Target: the HNH endonuclease signature motif containing protein from Nocardioides, possibly one domain of it: MRVTKVIDLNQPVSVDRYEVGARMALRATLREPTCVFPWCSRPARQCDKDHCTPYAEGGGTCDHNLAPLCRRHHRLKTHTAWTYERLPLDIGWRWTDPHGMRYLRDHHGTRPLSMTTFPERPPLEAA

Starting binder, a 64-residue minibinder: SKEELLEAAESIIAEGLREIQDFAQKYLDDYSDEAYIKIKSLLMKMHYEFAKKLLEEVKEVINQ

The predicted pose of the binder on its target:
Amino acid sequence: MRVTKVIDLNQPVSVDRYEVGARMALRATLREPTCVFPWCSRPARQCDKDHCTPYAEGGGTCDHNLAPLCRRHHRLKTHTAWTYERLPLDIGWRWTDPHGMRYLRDHHGTRPLSMTTFPERPPLEAA
Amino acid sequence: SKEELLEAAESIIAEGLREIQDFAQKYLDDYSDEAYIKIKSLLMKMHYEFAKKLLEEVKEVINQ
């Protein structure tokens, strides 16, 4: 039996730069096996590693701020008003679409969080 | 019952969101990112307007 590397995901990693290196990309893949966009199942190894809080807005290049997004959904998020955040205690991910609808993505899948009250939010094109 | 009607309407809305994702993945995946974003965003916008109207009408019926 051959052991080439041991990765301890309980020891957080952070770097003082924008670039996500191979070490942090691998750690993000091991933490989240698939793209975290609602209802997506593309493998994380095929995903970009996205800053949940953008680097230009002060988001660090660190384990808790990186998530796998497939290229398709990474570009969708970048070019629309979709936003997301990691929920505490590894519960999952809360997504907000351009209309203010919210979704929970966790290890069970994706579900909408509230449909009884629609938020007051202008359409993206009106912004 | 009133609760069953509202739950059924919410189920229709949730199913529609999943169907939009399935449609995009199955039929739009071979096209450009620009086409994918445009069509999926259009479907999401139309579905939001449908969902809002459906829930408004269902709540009006429930409150009669």
């Amino acid at each position: 039996m051959r052991v080439t590397k041991v990765i301890d995901l309980n020891q957080p990693v952070s770097v003082d730069r924008y670039e996500v290196g191979a070490r942090m990309a691998l750690r993000a893949t091991l933490r989240e096996p698939t793209c975290v966009f609602p209802w997506c199942s593309r493998p994380a190894r095929q995903c970009d590693k996205d800053h949940c809080t953008p680097y230009a807005e002060g988001g660090g290049t660190c384990d808790h701020n990186l998530a796998p997004l497939c290229r398709r959904h990474h570009r969708l998020k970048t070019h629309t008003a979709w936003t997301y955040e990691r929920l505490p205690l590894d519960i999952g991910w809360r997504w907000t679409d351009p209309h203010g609808m919210r979704y929970l993505r966790d290890h069970h899948g994706t579900r909408p969080l509230s449909m009884t009250t629609f938020p007051e939010r202008p359409p993206l094109e009106a912004a | 019952s009133k609760e069953e009607l509202l739950e059924a309407a919410e189920s229709i809305i949730a199913e529609g969101l999943r169907e939009i994702q399935d449609f995009a993945q199955k039929y739009l995946d071979d096209y450009s990112d620009e086409a994918y974003i445009k069509i999926k965003s259009l479907l999401m916008k139309m579905h939001y307007e449908f969902a809002k109207k459906l829930l408004e009408e269902v709540k009006e019926v429930i409150n009669q």

The structures and binding effects described here are all computed estimates, and only experiments could confirm them.

### Design 1: Ile13Phe/Arg18Tyr/Asp33Glu

Ile13Phe and Arg18Tyr on helix 1, combined with Asp33Glu at the start of helix 2, are together predicted to be severely damaging to binding. In the parent sequence, Ile13 rests against the target's Met115, Arg18 lies along Trp39, and Asp33 forms salt bridges with Arg72 and Arg75. With all three swaps the model cannot place the binder reliably, so there are no new contacts to compare. Glutamate keeps the negative charge but is longer, which may suit the arginine pair less well. The design cannot show which swap does the harm.

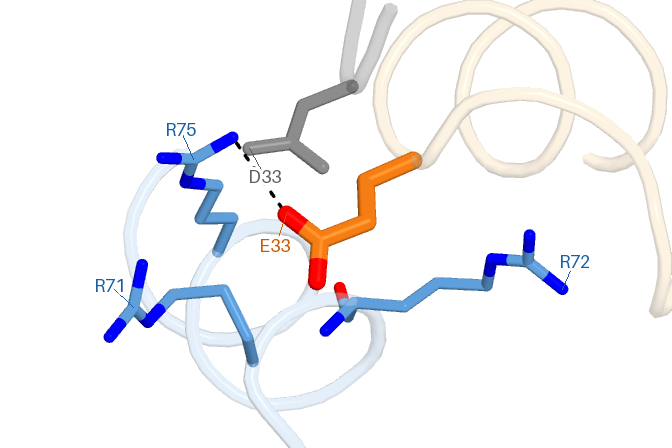
Close-up of Asp33Glu, with the old side chain in gray, the new one in orange and the target's Arg71, Arg72 and Arg75 in blue. Throughout, dashed lines are the polar contacts of just the one model drawn; the text counts only contacts that most of the models share.

### Design 2: Arg18Thr/Ile37Leu/Lys52Leu

Arg18Thr on helix 1 and Ile37Leu and Lys52Leu on helix 2 form the next set, and computed binding goes down sharply. The starting sequence is still the parent. There, Arg18 covers Trp39, Ile37 sits against Leu76 and His79, and Lys52 lies along Phe118. The modelled placement is again too uncertain to read. Threonine is much shorter than arginine and probably covers less of Trp39, but the three effects cannot be separated.

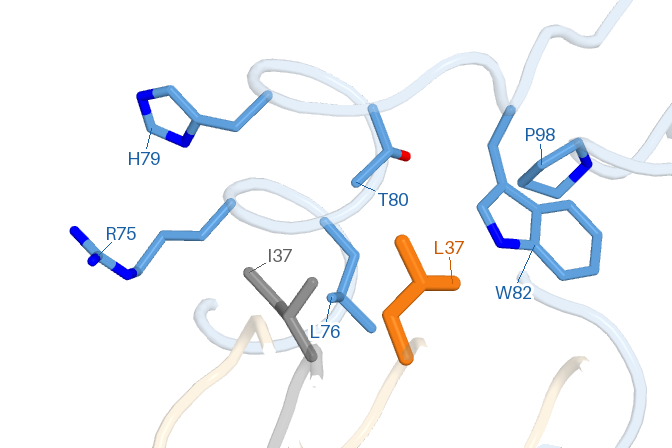
Close-up of Ile37Leu near the target's Leu76, His79 and Trp82.

### Design 3: Tyr36Ile/Tyr48Arg

Two helix 2 tyrosines are replaced here, by Tyr36Ile and Tyr48Arg, and the design ranks far lower than the parent sequence. Tyr36 normally touches Arg72 and Leu76 and hydrogen-bonds to His73, while Tyr48 lies against His99, Met101 and Phe118. No dependable pose remains. Isoleucine has no side-chain group that can hydrogen-bond to His73, a likely part of the loss, though the share belonging to each swap is unknown.

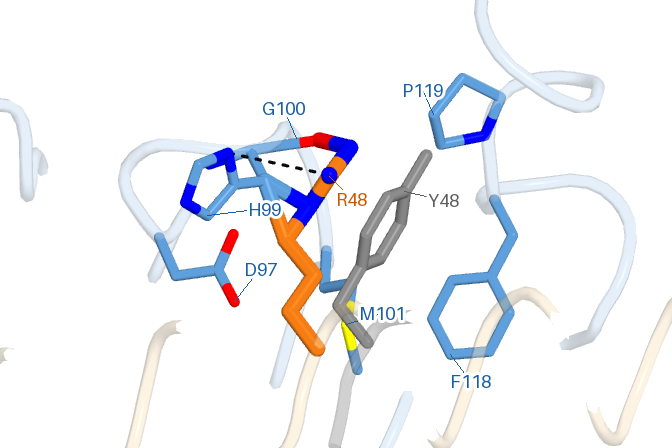
Close-up of Tyr48Arg near the target's His99, Met101 and Phe118.

### Design 4: Lys40Leu

Lys40Leu, a single swap on helix 2, brings a large predicted gain and becomes the new parent sequence. The local contacts do not explain it: Lys40 hydrogen-bonds to His73 and lies against Leu76, whereas Leu40 has only marginal contact with Leu76. Elsewhere, Glu10 now reaches Thr116, Leu17 reaches Met101, and the Gln25 side chain hydrogen-bonds to the backbone of Pro38. Asp29 loses its salt bridge with Arg72, and Tyr36 its contact with Leu76. One plausible reason for the gain is the removal of a positive charge near a target surface rich in arginine.

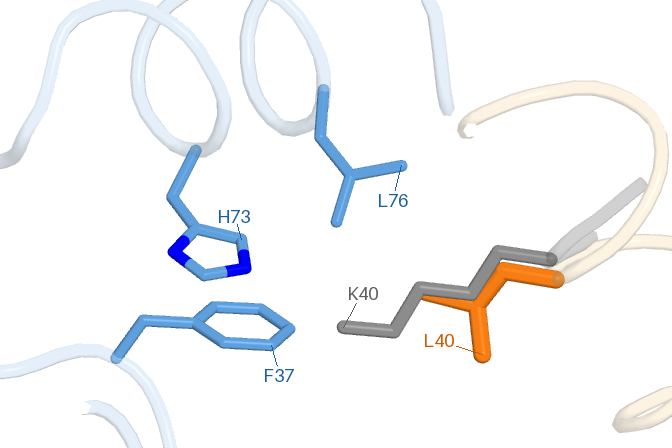
Close-up of Lys40Leu near the target's Phe37, His73 and Leu76.

### Design 5: Met44Lys

With Leu40 in place, Met44Lys on helix 2 is predicted to impair binding, so the parent sequence keeps Met44. This happens even though Lys44 still lies against Trp82, as Met44 does, and adds a hydrogen bond to Tyr103. The backbone hydrogen bond from Ser32 to Arg72 disappears, and the Gln25 side chain bonds to the backbone of Trp39 instead of Pro38 and Cys40. A charged group beside Trp82 may cost more than its new hydrogen bond returns.

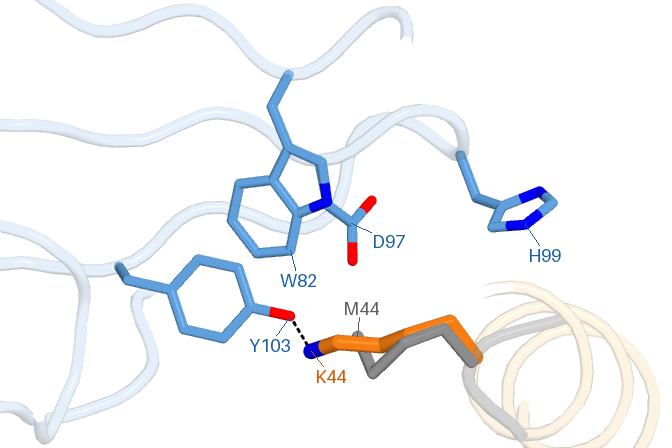
Close-up of Met44Lys near the target's Trp82, Asp97, His99 and Tyr103.

### Design 6: Ser32Asp/Lys45Tyr

Ser32Asp in the loop and Lys45Tyr on helix 2 are together predicted to be highly damaging, and neither is kept. In the parent sequence, the backbone of Ser32 hydrogen-bonds to Arg72 and Lys45 lies against His99. The model gives no trustworthy arrangement for the pair. An aspartate near Arg72 looks reasonable on charge alone, so the contacts leave this result unexplained.

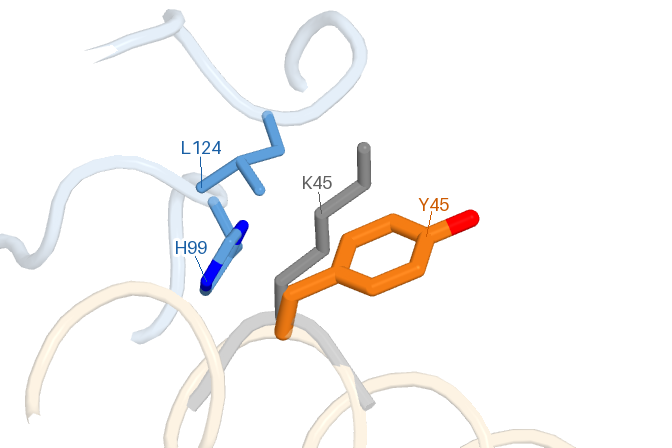
Close-up of Lys45Tyr near the target's His99 and Leu124.

### Design 7: Leu17Ile/Asp33Tyr/Ala51Met

This design joins Leu17Ile on helix 1 to Asp33Tyr and Ala51Met on helix 2, and it ranks lower than the parent sequence. Tyr33 gives up the salt bridges to Arg72 and Arg75. In return it touches Arg75 and Leu76, hydrogen-bonds to their backbones and also bonds to His79. Ile17 touches Trp39 and Tyr103 but loses Met101 and Pro112, while Met51 gains Met101. The lost negative charge facing two arginines may outweigh the new contacts, although the other swaps could contribute.

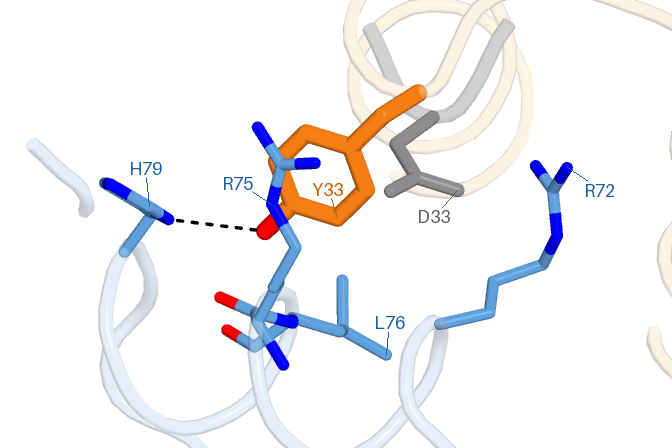
Close-up of Asp33Tyr near the target's Arg72, Arg75, Leu76 and His79.

### Design 8: Gln21Glu/Asp33Asn

Gln21Glu on helix 1 and Asp33Asn on helix 2 come with a large predicted loss, and the parent sequence stands. Gln21 lies against Trp39, and Asp33 holds its two arginines. Once both change, the interface cannot be modelled with confidence. Asparagine is close to aspartate in size but uncharged, so it cannot form those salt bridges. Gln21Glu may also matter, since it puts a charge beside an aromatic residue.

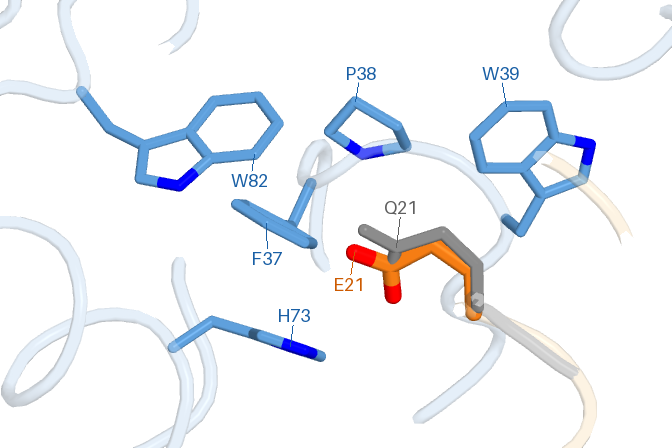
Close-up of Gln21Glu near the target's Phe37, Pro38, Trp39, His73 and Trp82.

### Design 9: Leu17Phe/Asp33Glu/Tyr48Gln

Leu17Phe on helix 1, with Asp33Glu and Tyr48Gln on helix 2, lowers computed binding, and the binder shifts on the target. Phe17 gains Phe37, Pro38, Trp39 and Trp82 and keeps Tyr103, but loses Met101 and Pro112. Glu33 keeps its salt bridge with Arg72 and loses the one with Arg75. Gln48 touches Pro98 and His99 but no longer reaches Met101 or Phe118. Losing an aromatic ring at 48 may weaken that end, but the shift blurs every comparison.

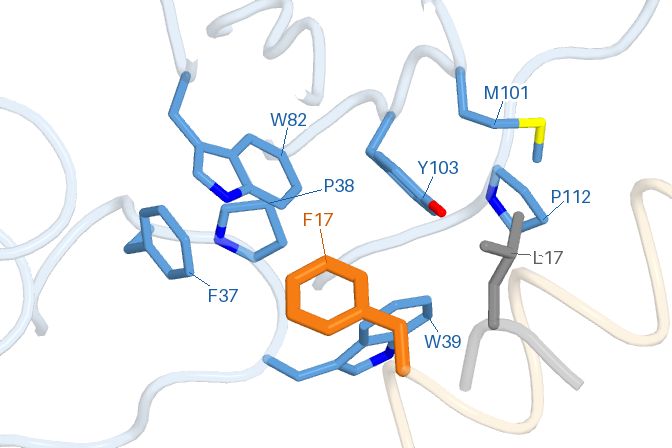
Close-up of Leu17Phe near the target's Phe37, Trp39, Trp82, Met101, Tyr103 and Pro112.

### Design 10: Asp29Lys/Glu49Asp/Lys59Arg

Asp29Lys in the loop and Glu49Asp and Lys59Arg on helix 2 are tolerated as a set: predicted binding hardly moves, and the parent sequence is retained. Asp29 has a salt bridge with Arg42 and a backbone hydrogen bond to Arg72, while Lys29 keeps only marginal contact with Arg72. Position 49 has no steady target contact before or after, and position 59 stays at the fringe. The Arg42 salt bridge therefore seems to be worth little, unless another swap offsets its loss.

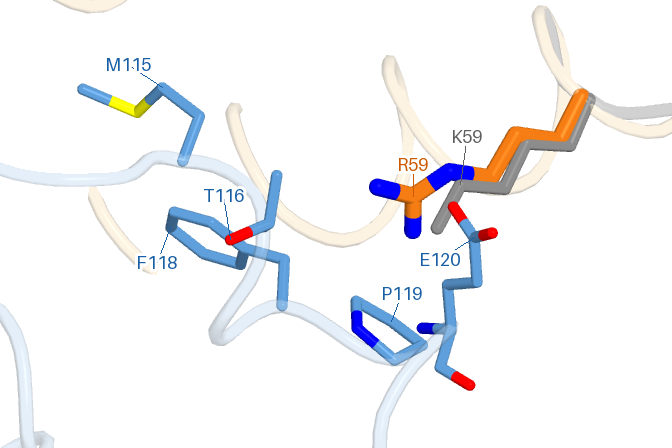
Close-up of Lys59Arg near the target's Met115, Thr116, Phe118 and Glu120.

### Design 11: Glu10Gln

Glu10Gln, alone on helix 1, leaves computed binding essentially unchanged, and the parent sequence keeps glutamate. Glu10 touches Thr116, while Gln10 touches Met115 instead. The backbone hydrogen bond from Ser32 to Arg72 is also lost. The two side chains are similar in size and both polar, so the charge itself probably counts for little here.

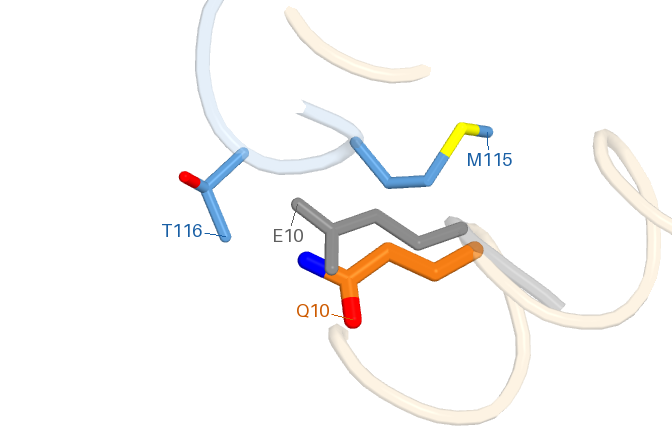
Close-up of Glu10Gln near the target's Met115 and Thr116.

### Design 12: Ile37Val

Ile37Val, a single swap on helix 2, is predicted to be severely damaging despite its modest size. Ile37 sits against Leu76 and His79 in the parent sequence, and with valine the model loses a reliable pose. Valine is smaller and offers less apolar surface, a likely but partial reason for so large a drop.

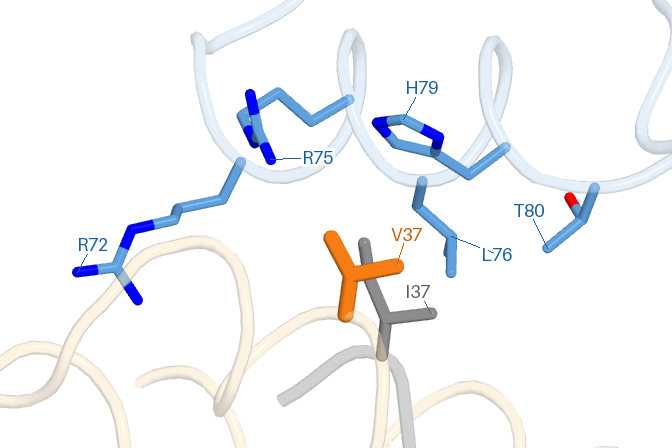
Close-up of Ile37Val near the target's Arg75, Leu76, His79 and Thr80.

### Design 13: Asp29Glu/Tyr31Glu

The paired loop swaps Asp29Glu and Tyr31Glu are predicted to be advantageous, and both join Leu40 in the new parent sequence. Both positions keep their backbone hydrogen bonds to Arg72, although the salt bridge from Asp29 to Arg42 goes. Glu10, itself unchanged, gains hydrogen bonds to Ser114 and to the backbone of Met115. Tyr31Glu adds a negative charge near Arg72, which may help, but the pair was not separated.

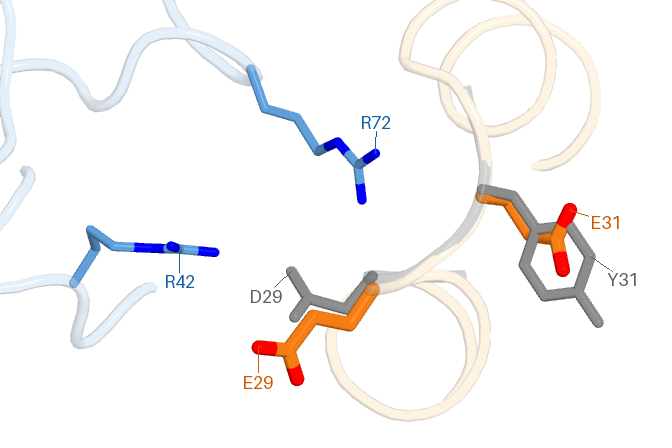
Close-up of Asp29Glu and Tyr31Glu near the target's Arg42 and Arg72.

### Design 14: Glu10Ala/Glu34Asp/Lys45Met

Glu10Ala on helix 1 is combined with Glu34Asp and Lys45Met on helix 2, and the result ranks far lower than the parent sequence. Glu10 hydrogen-bonds to Ser114 and to the backbones of Met115 and Thr116, Lys45 lies against His99, and Glu34 has no steady contact. The new pose is too uncertain to interpret. Alanine cannot make side-chain hydrogen bonds, unlike the glutamine of design 11, but Lys45Met may share the blame.

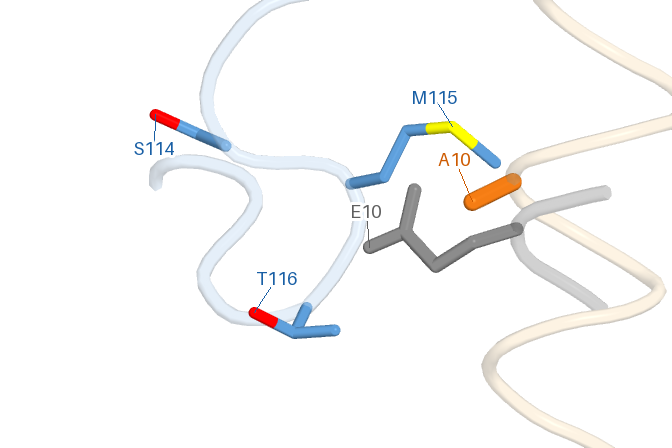
Close-up of Glu10Ala near the target's Ser114, Met115 and Thr116.

### Design 15: Leu17Ala/Gln21Phe/Glu29Asp

Leu17Ala and Gln21Phe on helix 1, with Glu29Asp in the loop, leave predicted binding about level with the parent sequence, which stays as it is. Ala17 touches Trp39 but loses Met101, Tyr103 and Pro112. Phe21 keeps Trp39 and adds Phe37 and Trp82, and Asp29 regains the salt bridge with Arg42. New aromatic contact at 21 may be making up for lost apolar surface at 17.

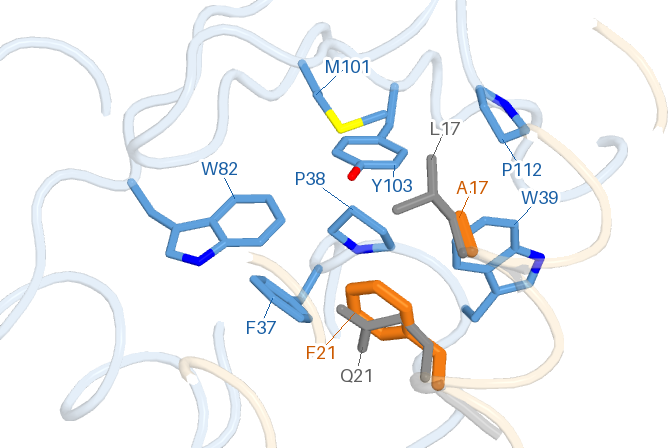
Close-up of Gln21Phe and Leu17Ala near the target's Phe37, Trp39, Trp82, Met101, Tyr103 and Pro112.

### Design 16: Gln21Phe/Gln25Asn/Met44Val

Gln21Phe and Gln25Asn on helix 1 and Met44Val on helix 2 are together predicted to improve binding, and all three enter the parent sequence. Phe21 touches Phe37, Trp39, Trp82 and Tyr103, where Gln21 has only Trp39. The Asn25 side chain hydrogen-bonds to the backbone of Trp39 rather than Pro38 and gives up Cys40 and His73. Val44 exchanges Trp82 for Asp97. An aromatic side chain among aromatic residues is the likeliest source of the gain, though the design does not isolate it.

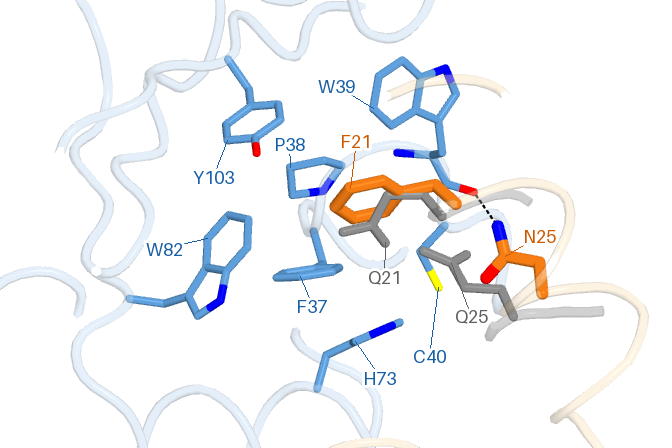
Close-up of Gln21Phe and Gln25Asn near the target's Phe37, Pro38, Trp39, Trp82 and Tyr103.

### Design 17: Phe21Tyr

Phe21Tyr changes only the new helix 1 aromatic, and computed binding goes down. Tyr21 still touches Phe37, Trp39 and Trp82 but loses Tyr103, and the hydrogen bond from Asn25 to the backbone of Trp39 disappears. The added hydroxyl is polar and probably fits poorly in this largely aromatic setting. Phe21 stays in the parent sequence.

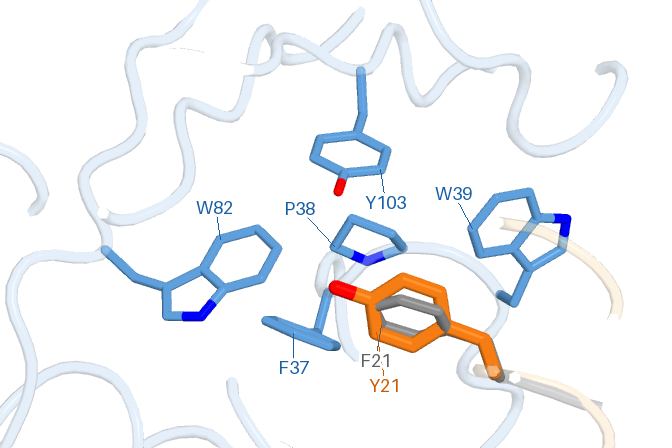
Close-up of Phe21Tyr near the target's Phe37, Pro38, Trp39, Trp82 and Tyr103.

### Design 18: Glu31Trp/Ala51Phe

Glu31Trp in the loop and Ala51Phe on helix 2 bring a predicted loss, so the parent sequence is unchanged. Trp31 keeps the backbone hydrogen bond to Arg72, but Phe51 loses Met115 and makes only slight contact with Phe118. Tyr48 and Lys52 gain Phe118, while Glu10 loses its hydrogen bonds to Ser114 and Thr116. Removing the negative charge near Arg72 may contribute, alongside the bulk added at 51.

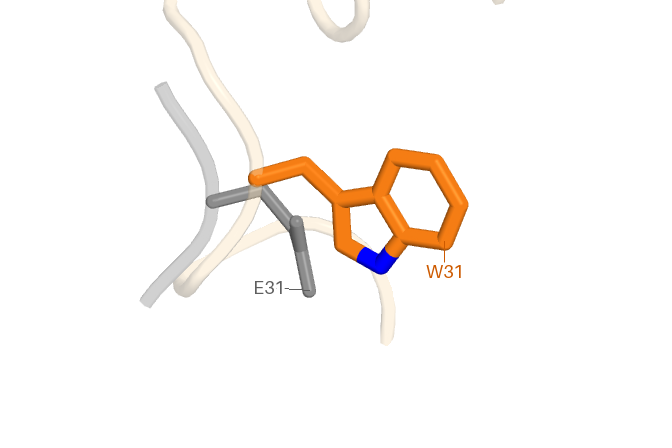
Close-up of Glu31Trp, with no target residue close enough to be drawn.

### The best sequence

The best design overall is the parent sequence left standing after design 18. It carries Gln21Phe, Gln25Asn, Asp29Glu, Tyr31Glu, Lys40Leu and Met44Val, and is predicted to bind far better than the starting binder: SKEELLEAAESIIAEGLREIFDFANKYLEDESDEAYIKILSLLVKMHYEFAKKLLEEVKEVINQ

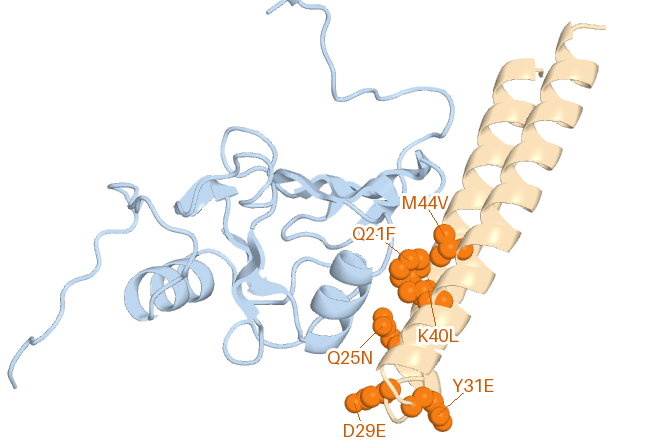
The whole final complex, with the target in pale blue, the binder in pale orange and the side chains that differ from the start as orange spheres.

### What this target wants from a binder

The predictions favor an apolar helix 1 face against the target's aromatic cluster of Phe37, Trp39, Trp82 and Tyr103. Position 21 carries much of it and favors phenylalanine; the tyrosine swap, tested alone, is worse. Leucine at 17 complements it, and no replacement tried there came out ahead, though all were tested in combinations.

Near Arg72 and Arg75, the predictions favor negative charge. Aspartate at 33 is the best choice seen, with the caution that its replacements always came with other swaps. Glutamate at 31 also looks favorable, while position 29 appears tolerant.

On helix 2, position 37 needs isoleucine: valine alone is severely damaging, and leucine fails in combination. Leucine is strongly preferred to lysine at 40, and lysine is also unfavorable at 44. Tyrosines at 36 and 48 and lysine at 45 are best kept, though the evidence comes only from combined swaps.

At position 10, a side chain that can hydrogen-bond near Ser114 to Thr116 seems useful: glutamate and glutamine rank alike, while alanine appears only in a failed combination. The main things to avoid are trimming Ile37, adding polar groups to the aromatic cluster, and giving up the acid that faces the arginines.